Target, a pyridoxamine 5'-phosphate oxidase N-terminal domain-containing protein from Actinomycetota: MWIIVDGGQVVFNTGRDTPKGRALARDSRVVICVDDPHPPYSFVQVQGVASLTDDSPELLDIATRIARRYMGAERAEEFGRRNAVPGELVVRVRPTKVIAGFDISG

Starting binder, a 73-residue miniprotein: SELRELLEEALEDLENFDADDWPYEEGVDEDSPEFQEAVWFLEDFPEGSVHAASSGSKEEIIARYKKLLAAVD

Co-folded model of the target and the binder:
């Protein structure tokens, strides 16, 4: 799963008609876990409230920014357009609690 | 260890995720060192394993945390 952080929120996109999209529409409570499974190990858990928006300009912007992070600047616009399709939603997670552990072994 | 205690807290909160009284605190202190370090990790580690749980979907994260707990021991 690909994410960015924007204004202190975790942001990603998901399809309206997917298990994740339907679950978030039913209940906005969400937990995001990001971890490094290699020593010395680190993790972040973000607990929050999701807001879902169906706005084509925002979707294209967010999808392009995500693509830049994971595919690089040269491919960002191509993959942004490819992923910013009808039925895709922008999910913004407002954090309510964060638990994090970093580099604890050394 | 501190990492173990933090992982156990994260796992406990996740196991109670579906409870009606699941912790629902108003925001976080974005100026706190803890929040800033978390944001730096999220921004600087795009290759991190990212998982999301919503209502009815937490088993993958639980499995990840149990693997991390075993590795820390």
């Amino acid at each position: 799963m690909w994410i960015i952080v924007d204004g202190g929120q975790v942001v990603f996109n998901t399809g309206r008609d997917t298990p994740k999209g339907r679950a978030l529409a039913r209940d906005s409570r969400v937990v995001i876990c990001v971890d490094d499974p290699h020593p010395p190990y680190s993790f972040v858990q973000v607990q929050g409230v999701a807001s879902l928006t169906d706005d084509s300009p925002e979707l294209l912007d967010i999808a392009t920014r995500i693509a830049r992070r994971y595919m690089g600047a040269e491919r960002a616009e191509e993959f942004g357009r490819r992923n910013a399709v009808p039925g895709e939603l922008v999910v913004r997670v407002r954090p309510t609690k964060v638990i994090a552990g970093f580099d604890i072994s050394g | 260890s501190e990492l173990r205690e933090l992982l156990e807290e994260a796992l406990e909160d996740l196991e109670n995720f579906d409870a009606d009284d699941w912790p629902y605190e108003e925001g976080v202190d974005e100026d706190s060192p803890e929040f800033q370090e978390a944001v730096w990790f999220l921004e600087d580690f795009p290759e991190g394993s990212v998982h999301a749980a919503s209502s009815g979907s937490k088993e993958e994260i639980i499995a990840r945390y149990k693997k991390l707990l075993a590795a820390v021991d």

The site lies mostly on the target's β-strands. The binder's first helix rests on target Phe43, Gln45 and Ile99, and its second on target Val5, Val34, Val44 and Phe102. A short binder strand pairs with the target backbone at Val31, Cys33 and Asp35, while the third helix covers target Cys33 and Tyr41. All structures and effects on binding are computed estimates, untested by experiment.

Each design adds mutations to the current lead, initially the starting binder, and is compared with it.

Leu7Gln and Ser49Gly are predicted to render the binder far less potent. The starting binder remains the lead. Its Leu7 lies against target Phe43, and its Ser49 pairs with the backbone of target Asp35. The variant has no reliable pose, so any cause is inferred: glutamine brings a polar amide to an aromatic surface, and glycine may loosen the strand.

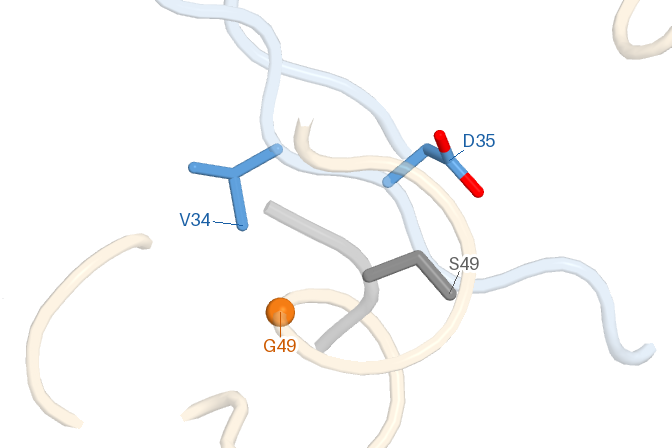
Ser49Gly, overlaid on the lead's pose, near target Val34 and Asp35, with the old side chain gray, the new orange and target residues blue. Only one of the repeated predictions is pictured each time, with dashes for its possible hydrogen bonds; a bond that most other predictions lack is treated as absent in the text.

Due to Ala10Pro and Phe41Val, the modeled interaction is severely undermined, and both are dropped. Proline at binder position 10 loses alanine's backbone hydrogen bond to target Gln45 and probably distorts the helix. The smaller Val41 still meets target Val44 and Phe102, but no longer reaches target Val34, Asp35, Ser42 or Phe43. Either loss could be responsible.

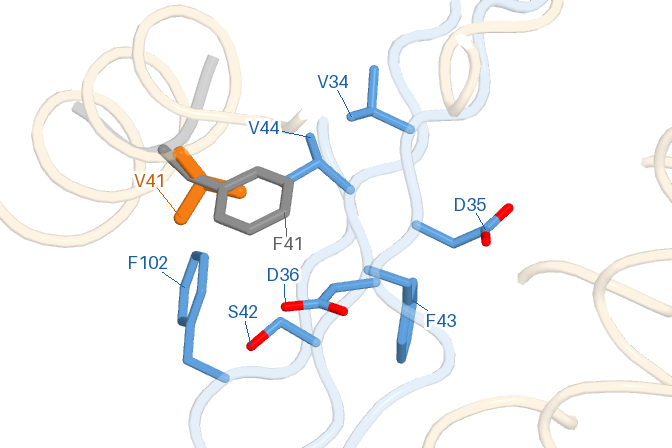
Phe41Val among target Val34, Ser42, Phe43, Val44 and Phe102.

With Ala52Ile and Ser54Thr, the binder is expected to bind more tightly, and this design becomes the lead. Where alanine touches only target Met1, Ile52 also reaches target Phe12 and Ile32. Thr54 keeps the contact with target Leu24 and adds target Ala23. Both new residues are β-branched, which suits an extended backbone, and together they plausibly bury more hydrophobic surface.

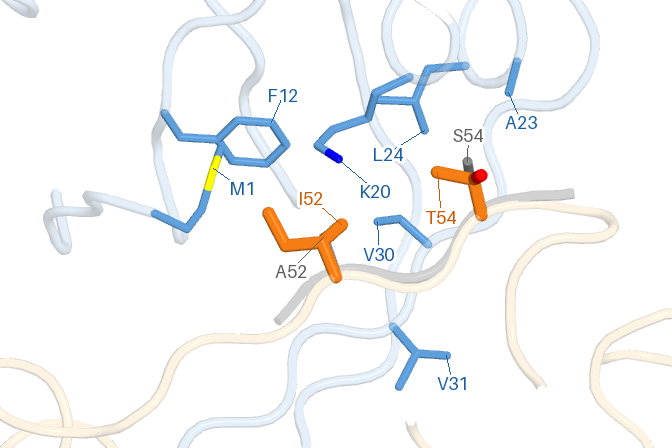
Ala52Ile and Ser54Thr with target Met1, Phe12, Ala23 and Leu24.

Phe41Tyr and Phe45Glu may render the binder much less potent than the current lead, according to the model, and are not kept. No dependable pose emerges. In the lead, binder Phe45 rests on target Asp36, so glutamate there could set two negative charges together. Tyr41 adds a hydroxyl near target Val34, Ser42 and Val44, but this pair cannot separate the two effects.

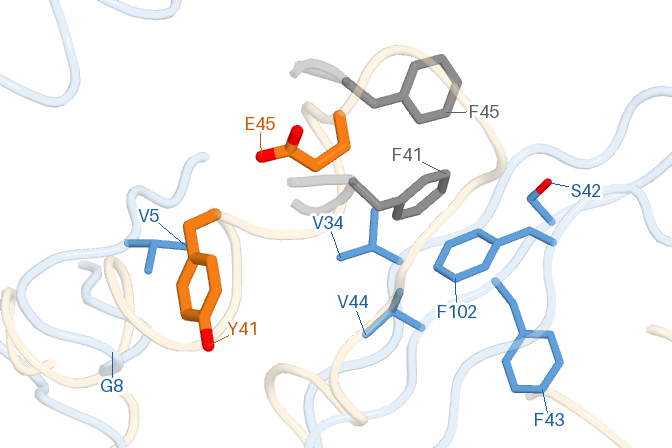
Phe41Tyr and Phe45Glu, overlaid on the lead's pose, near target Val34, Ser42, Val44 and Phe102.

Due to Leu6Ala and Glu43Ile, the predicted interaction is greatly weakened, leaving the lead unchanged. The variant cannot be placed with confidence. Alanine may be too short to cover target Phe43 and Ile99 as binder Leu6 does. Isoleucine removes an acid that touches target Val5 and bonds through the backbone to target Arg69, possibly costing some charge attraction.

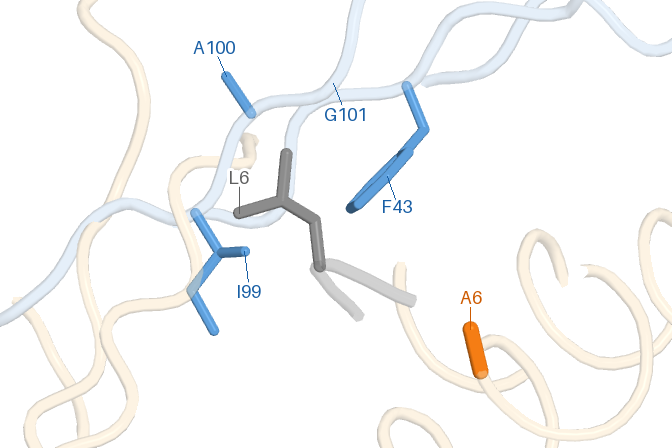
Leu6Ala, overlaid on the lead's pose, beside target Phe43 and Ile99.

With Leu6Phe, Leu14Lys, Leu42Ile and Phe45Lys, the binder is expected to bind far less tightly, and the set is discarded. Binder Phe6 and Ile42 keep their predecessors' partners, and Lys45 even forms a salt bridge with target Asp36. However, Lys14 only grazes target Val31, where leucine packs, and binder Glu9 loses its salt bridge to target Lys97. A loosened first helix may outweigh the new ion pair.

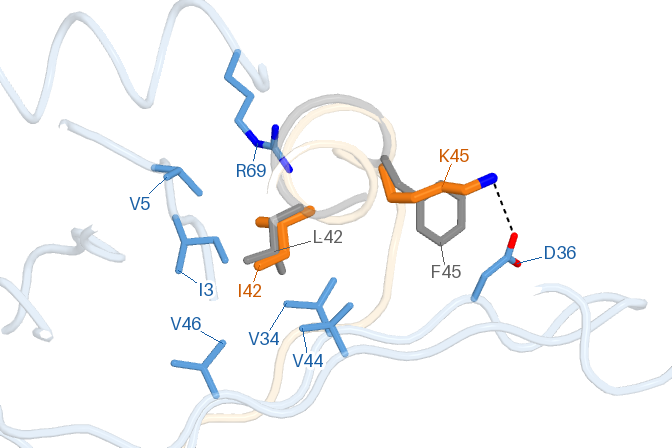
Leu42Ile and Phe45Lys with target Val5, Val34, Asp36 and Arg69.

Leu3Phe, Leu6Ile, Asp13Tyr and His51Leu are predicted to make the binder much less potent, so none is retained. There is no trustworthy pose to inspect. Tyrosine cannot reproduce the salt bridge from binder Asp13 to target Lys97, making it one suspect. The other mutations reshape the face against target Phe43 and the strand paired with target Cys33.

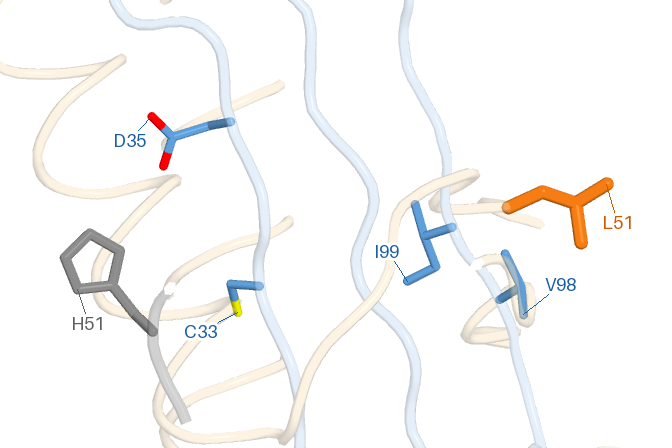
His51Leu, overlaid on the lead's pose, near target Cys33 and Asp35.

Due to Leu6Lys and Phe41Tyr, the modeled interaction is reinforced, and both enter the lead. Binder Lys6 keeps leucine's contacts with target Phe43 and Ile99 and extends to target Ala100 and Gly101. Tyr41 preserves the ring's packing while adding hydrogen bonds to target Ser42 and the backbone of target Asp36. Its hydroxyl thus appears well satisfied, which points to Phe45Glu as the likelier problem in the earlier pairing.

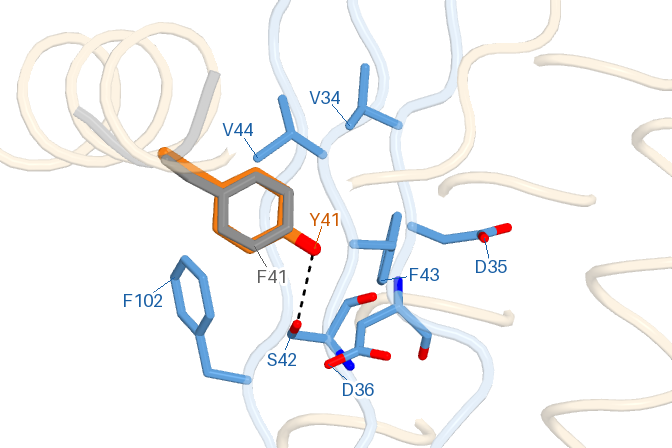
Phe41Tyr with target Val34, Asp36, Ser42, Val44 and Phe102.

With Phe35Tyr and Leu42Arg, the binder is expected to bind much more weakly, and the lead stands. The model finds no convincing pose. Binder Leu42 normally sits among target Val5, Val34 and Val44, where arginine would bury a charge close to target Arg69. Tyr35 also brings a hydroxyl to the nonpolar target Pro95 and Val98, perhaps without a partner.

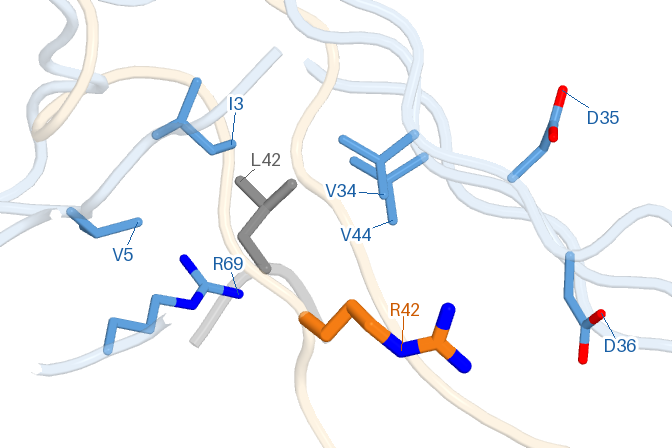
Leu42Arg, overlaid on the lead's pose, among target Val5, Val34, Val44 and Arg69.

Phe17Asn and Ala53Leu may leave the binder far less potent, by prediction, and are set aside. Binder Phe17 packs against target Arg29 and Val31 and makes a backbone hydrogen bond to that arginine, whereas Asn17 merely brushes target Gln47. Leu53 keeps its strand pairing and adds packing on target Val31. Losing the ring seems the more probable cause, though crowding by leucine is possible.

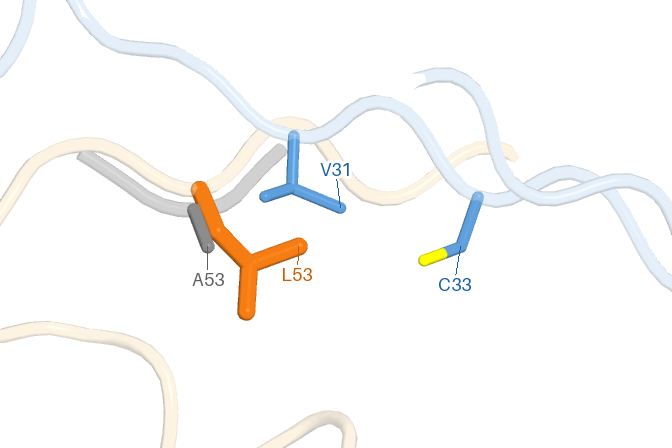
Ala53Leu beside target Val31 and Cys33.

Due to Leu7Ala and Ser55Val, the predicted interaction is strengthened, giving a new lead. Binder Ala7 still touches target Phe43, so a small nonpolar residue appears sufficient there. Val55 keeps serine's contact with target Asp27 and adds target Arg29. Binder Asp13 also regains a hydrogen bond to target Gln47. The gain cannot be assigned to either mutation alone.

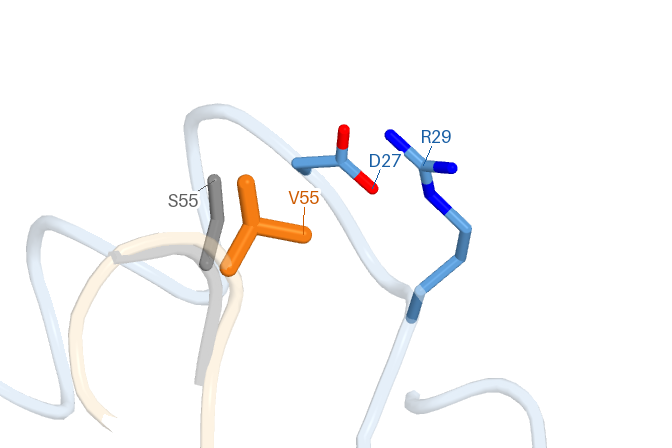
Ser55Val with target Asp27 and Arg29.

With Leu14Val, Ala19Ser, Trp22Phe and Glu37Ala, the binder is expected to bind more tightly, and all are carried forward. Binder Val14 stays on target Val31, Ser19 loses a backbone hydrogen bond to target Arg29, and Phe22, like tryptophan, hardly reaches target Gln47. Ala37 adds target Ile104 to its contact with target Phe102, while binder Glu34 picks up target Ile99 and Ala100. The second helix may sit more snugly, but these mixed changes explain the gain only partly.

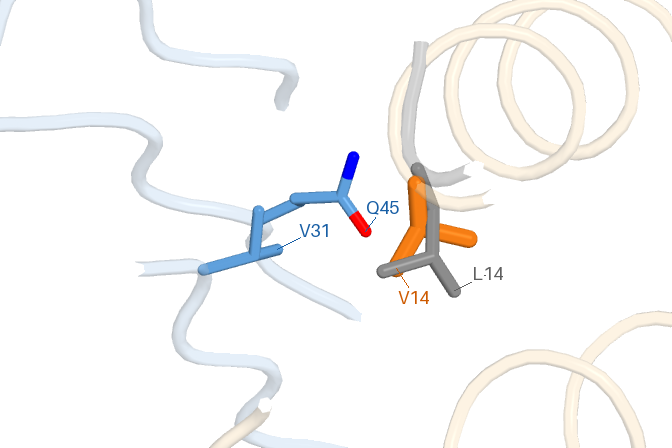
Leu14Val near target Val31 and Gln45.

Ala7Arg, Phe17Ser, Val50Met and Ile52Ala are predicted to render the binder far less potent than the current lead, which is retained. No pose is reliable. Arginine puts bulk and charge against target Phe43, serine removes the ring on target Arg29 and Val31, and alanine likely gives up the reach to target Phe12. Methionine may also fit poorly where binder Val50 meets target Met1, Ile3 and Val34.

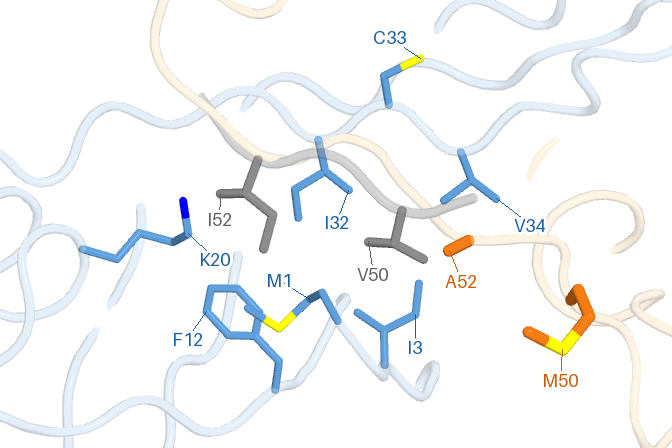
Ile52Ala and Val50Met, overlaid on the lead's pose, near target Met1, Ile3, Phe12 and Val34.

Due to Pro46Gln and Ser49Lys, the computed interaction is badly undermined, and neither is kept. Binder Gln46 makes only glancing contact with target Arg69, against which proline packs. Lys49 gains a salt bridge to target Asp36 but loses the backbone pairing with target Asp35. The geometry of the loop and strand seems to matter more than an added charge pair.

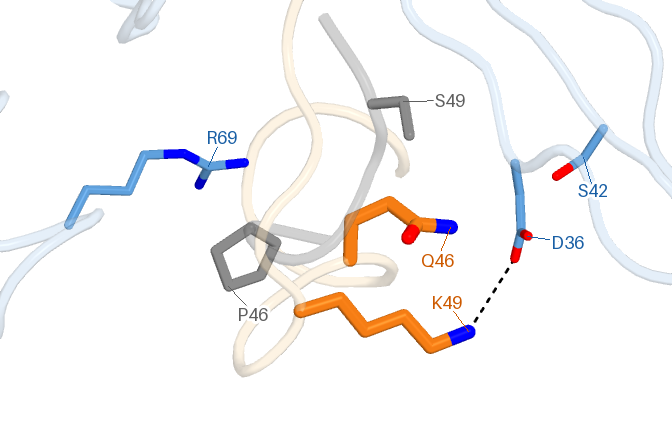
Ser49Lys and Pro46Gln with target Asp36, Ser42 and Arg69, the old binder overlaid on the new pose.

With Glu2Trp and Ala37Ile, the binder is expected to bind about as tightly as before, so the lead does not change. Trp2 removes a like-charge approach to target Asp103, yet scarcely touches target Ala100 and Phe102. Ile37 keeps target Phe102 but loses target Ile104. Small gains and losses may cancel, with the extra bulk finding little to bury.

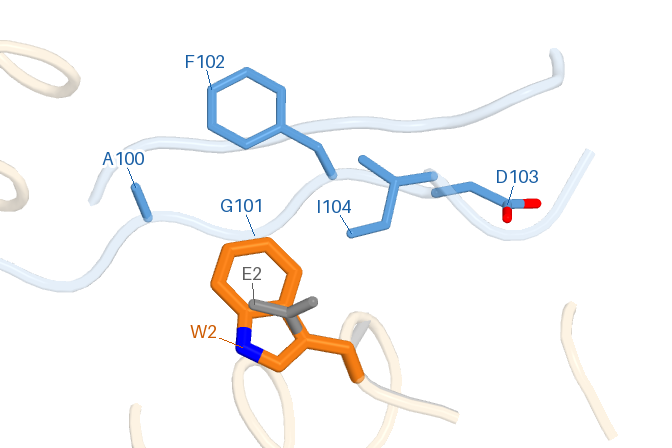
Glu2Trp near target Ala100, Phe102 and Asp103.

Lys6Met, Pro46Gly, His51Phe and Arg64His may, in the model, render the binder much less potent, and are not adopted. Binder Met6 retains lysine's contacts. Gly46 all but leaves target Arg69, Phe51 loses the backbone pairing with target Cys33, and His64 trades a salt bridge to target Asp35 for a hydrogen bond. The damage therefore probably lies around the strand and the loop before it.

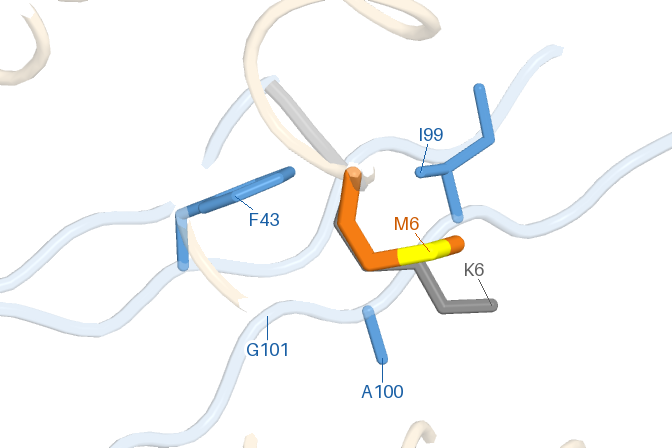
Lys6Met with target Phe43, Ile99, Ala100 and Gly101.

Due to Lys6Leu and Tyr24Leu, the modeled interaction is essentially undisturbed, and the current lead stays. Binder Leu6 covers target Phe43, Ile99 and Gly101 just as lysine does. Leu24 loses tyrosine's contacts with target Arg29 and Thr96, which appear dispensable. Unless the two effects offset each other, this suggests that Tyr41 supplies most of the gain it shares with Leu6Lys.

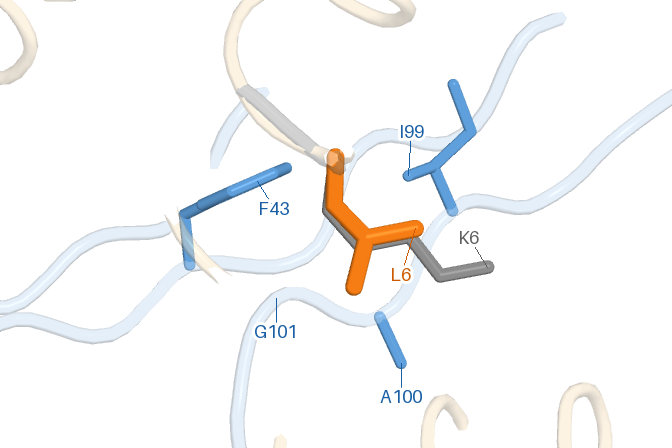
Lys6Leu with target Phe43, Ile99 and Gly101.

With Glu43Lys and Val50Thr, the binder is expected to bind far less tightly, and both are rejected. Binder Lys43 still touches target Val5, but Thr50 makes no lasting contact in place of valine's packing on target Met1, Ile3 and Val34. The pose shifts, separating binder Phe45 from target Asp36 and binder Pro46 from target Arg69. Threonine's hydroxyl may suit the hydrophobic patch poorly, although the charge reversal could also contribute.

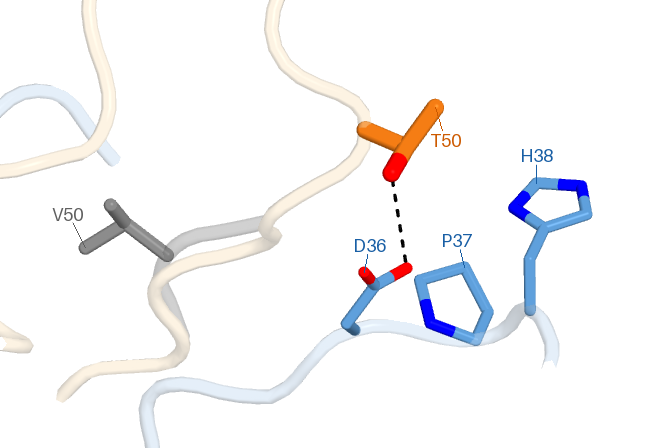
Val50Thr near target Asp36, Pro37 and His38, the old binder overlaid on the new pose.

Glu25Asp and Glu43Lys are predicted to render the binder much less potent, and the lead is kept. Asp25 gives up only faint contacts with target Arg94 and Thr96, though binder Glu26 also loses its backbone bond to that arginine. Lys43 keeps target Val5 and gains a backbone bond to target Arg69, so the contacts do not explain so large a drop. Every design replacing binder Glu43 fares badly, hinting that its negative charge is useful near target Arg69, but none changes it alone.

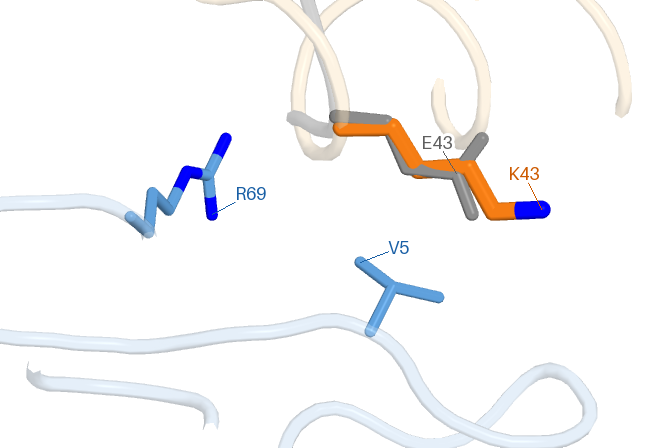
Glu43Lys with target Val5 and Arg69.

The best design overall, predicted with a confident interface to bind far better than the start, carries Leu6Lys, Leu7Ala, Leu14Val, Ala19Ser, Trp22Phe, Glu37Ala, Phe41Tyr, Ala52Ile, Ser54Thr and Ser55Val: SELREKAEEALEDVENFDSDDFPYEEGVDEDSPEFQAAVWYLEDFPEGSVHIATVGSKEEIIARYKKLLAAVD

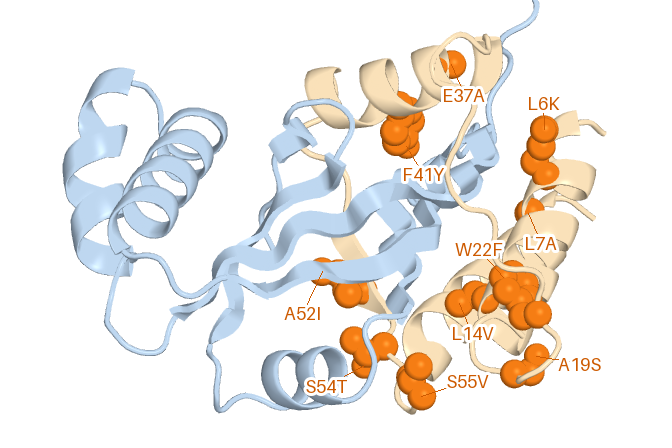
The final complex, with the target pale blue, the binder pale orange and side chains that differ from the start as orange spheres.

For this target, the predictions favor a binder strand that stays paired with target Val31, Cys33 and Asp35 through binder Ala53, His51 and Ser49, with Pro46 in the loop before it. Hydrophobic, β-branched residues at binder positions 50 and 52 cover target Met1, Ile3, Phe12 and Val34, followed by Thr54 and Val55. The second helix does best with Tyr41, which combines ring packing with hydrogen bonds to target Asp36 and Ser42, and with Leu42 against the target's valines.

On the binder's first helix, the models favor leucine or lysine at 6 and alanines at 7 and 10 over target Phe43, a nonpolar residue at 14 on target Val31, and acids at 9 and 13 facing target Lys97. Binder Phe17, Glu43, Phe45 and Arg64 are worth keeping, while positions 2, 24 and 37 appear tolerant. Because mutations always come in groups, these assignments are inferences. The predictions argue against polar or charged residues at binder positions 7, 14, 42 and 50, shrinking the rings at 17 and 41, putting proline in the first helix, and trading backbone pairing or packing for a salt bridge to target Asp36.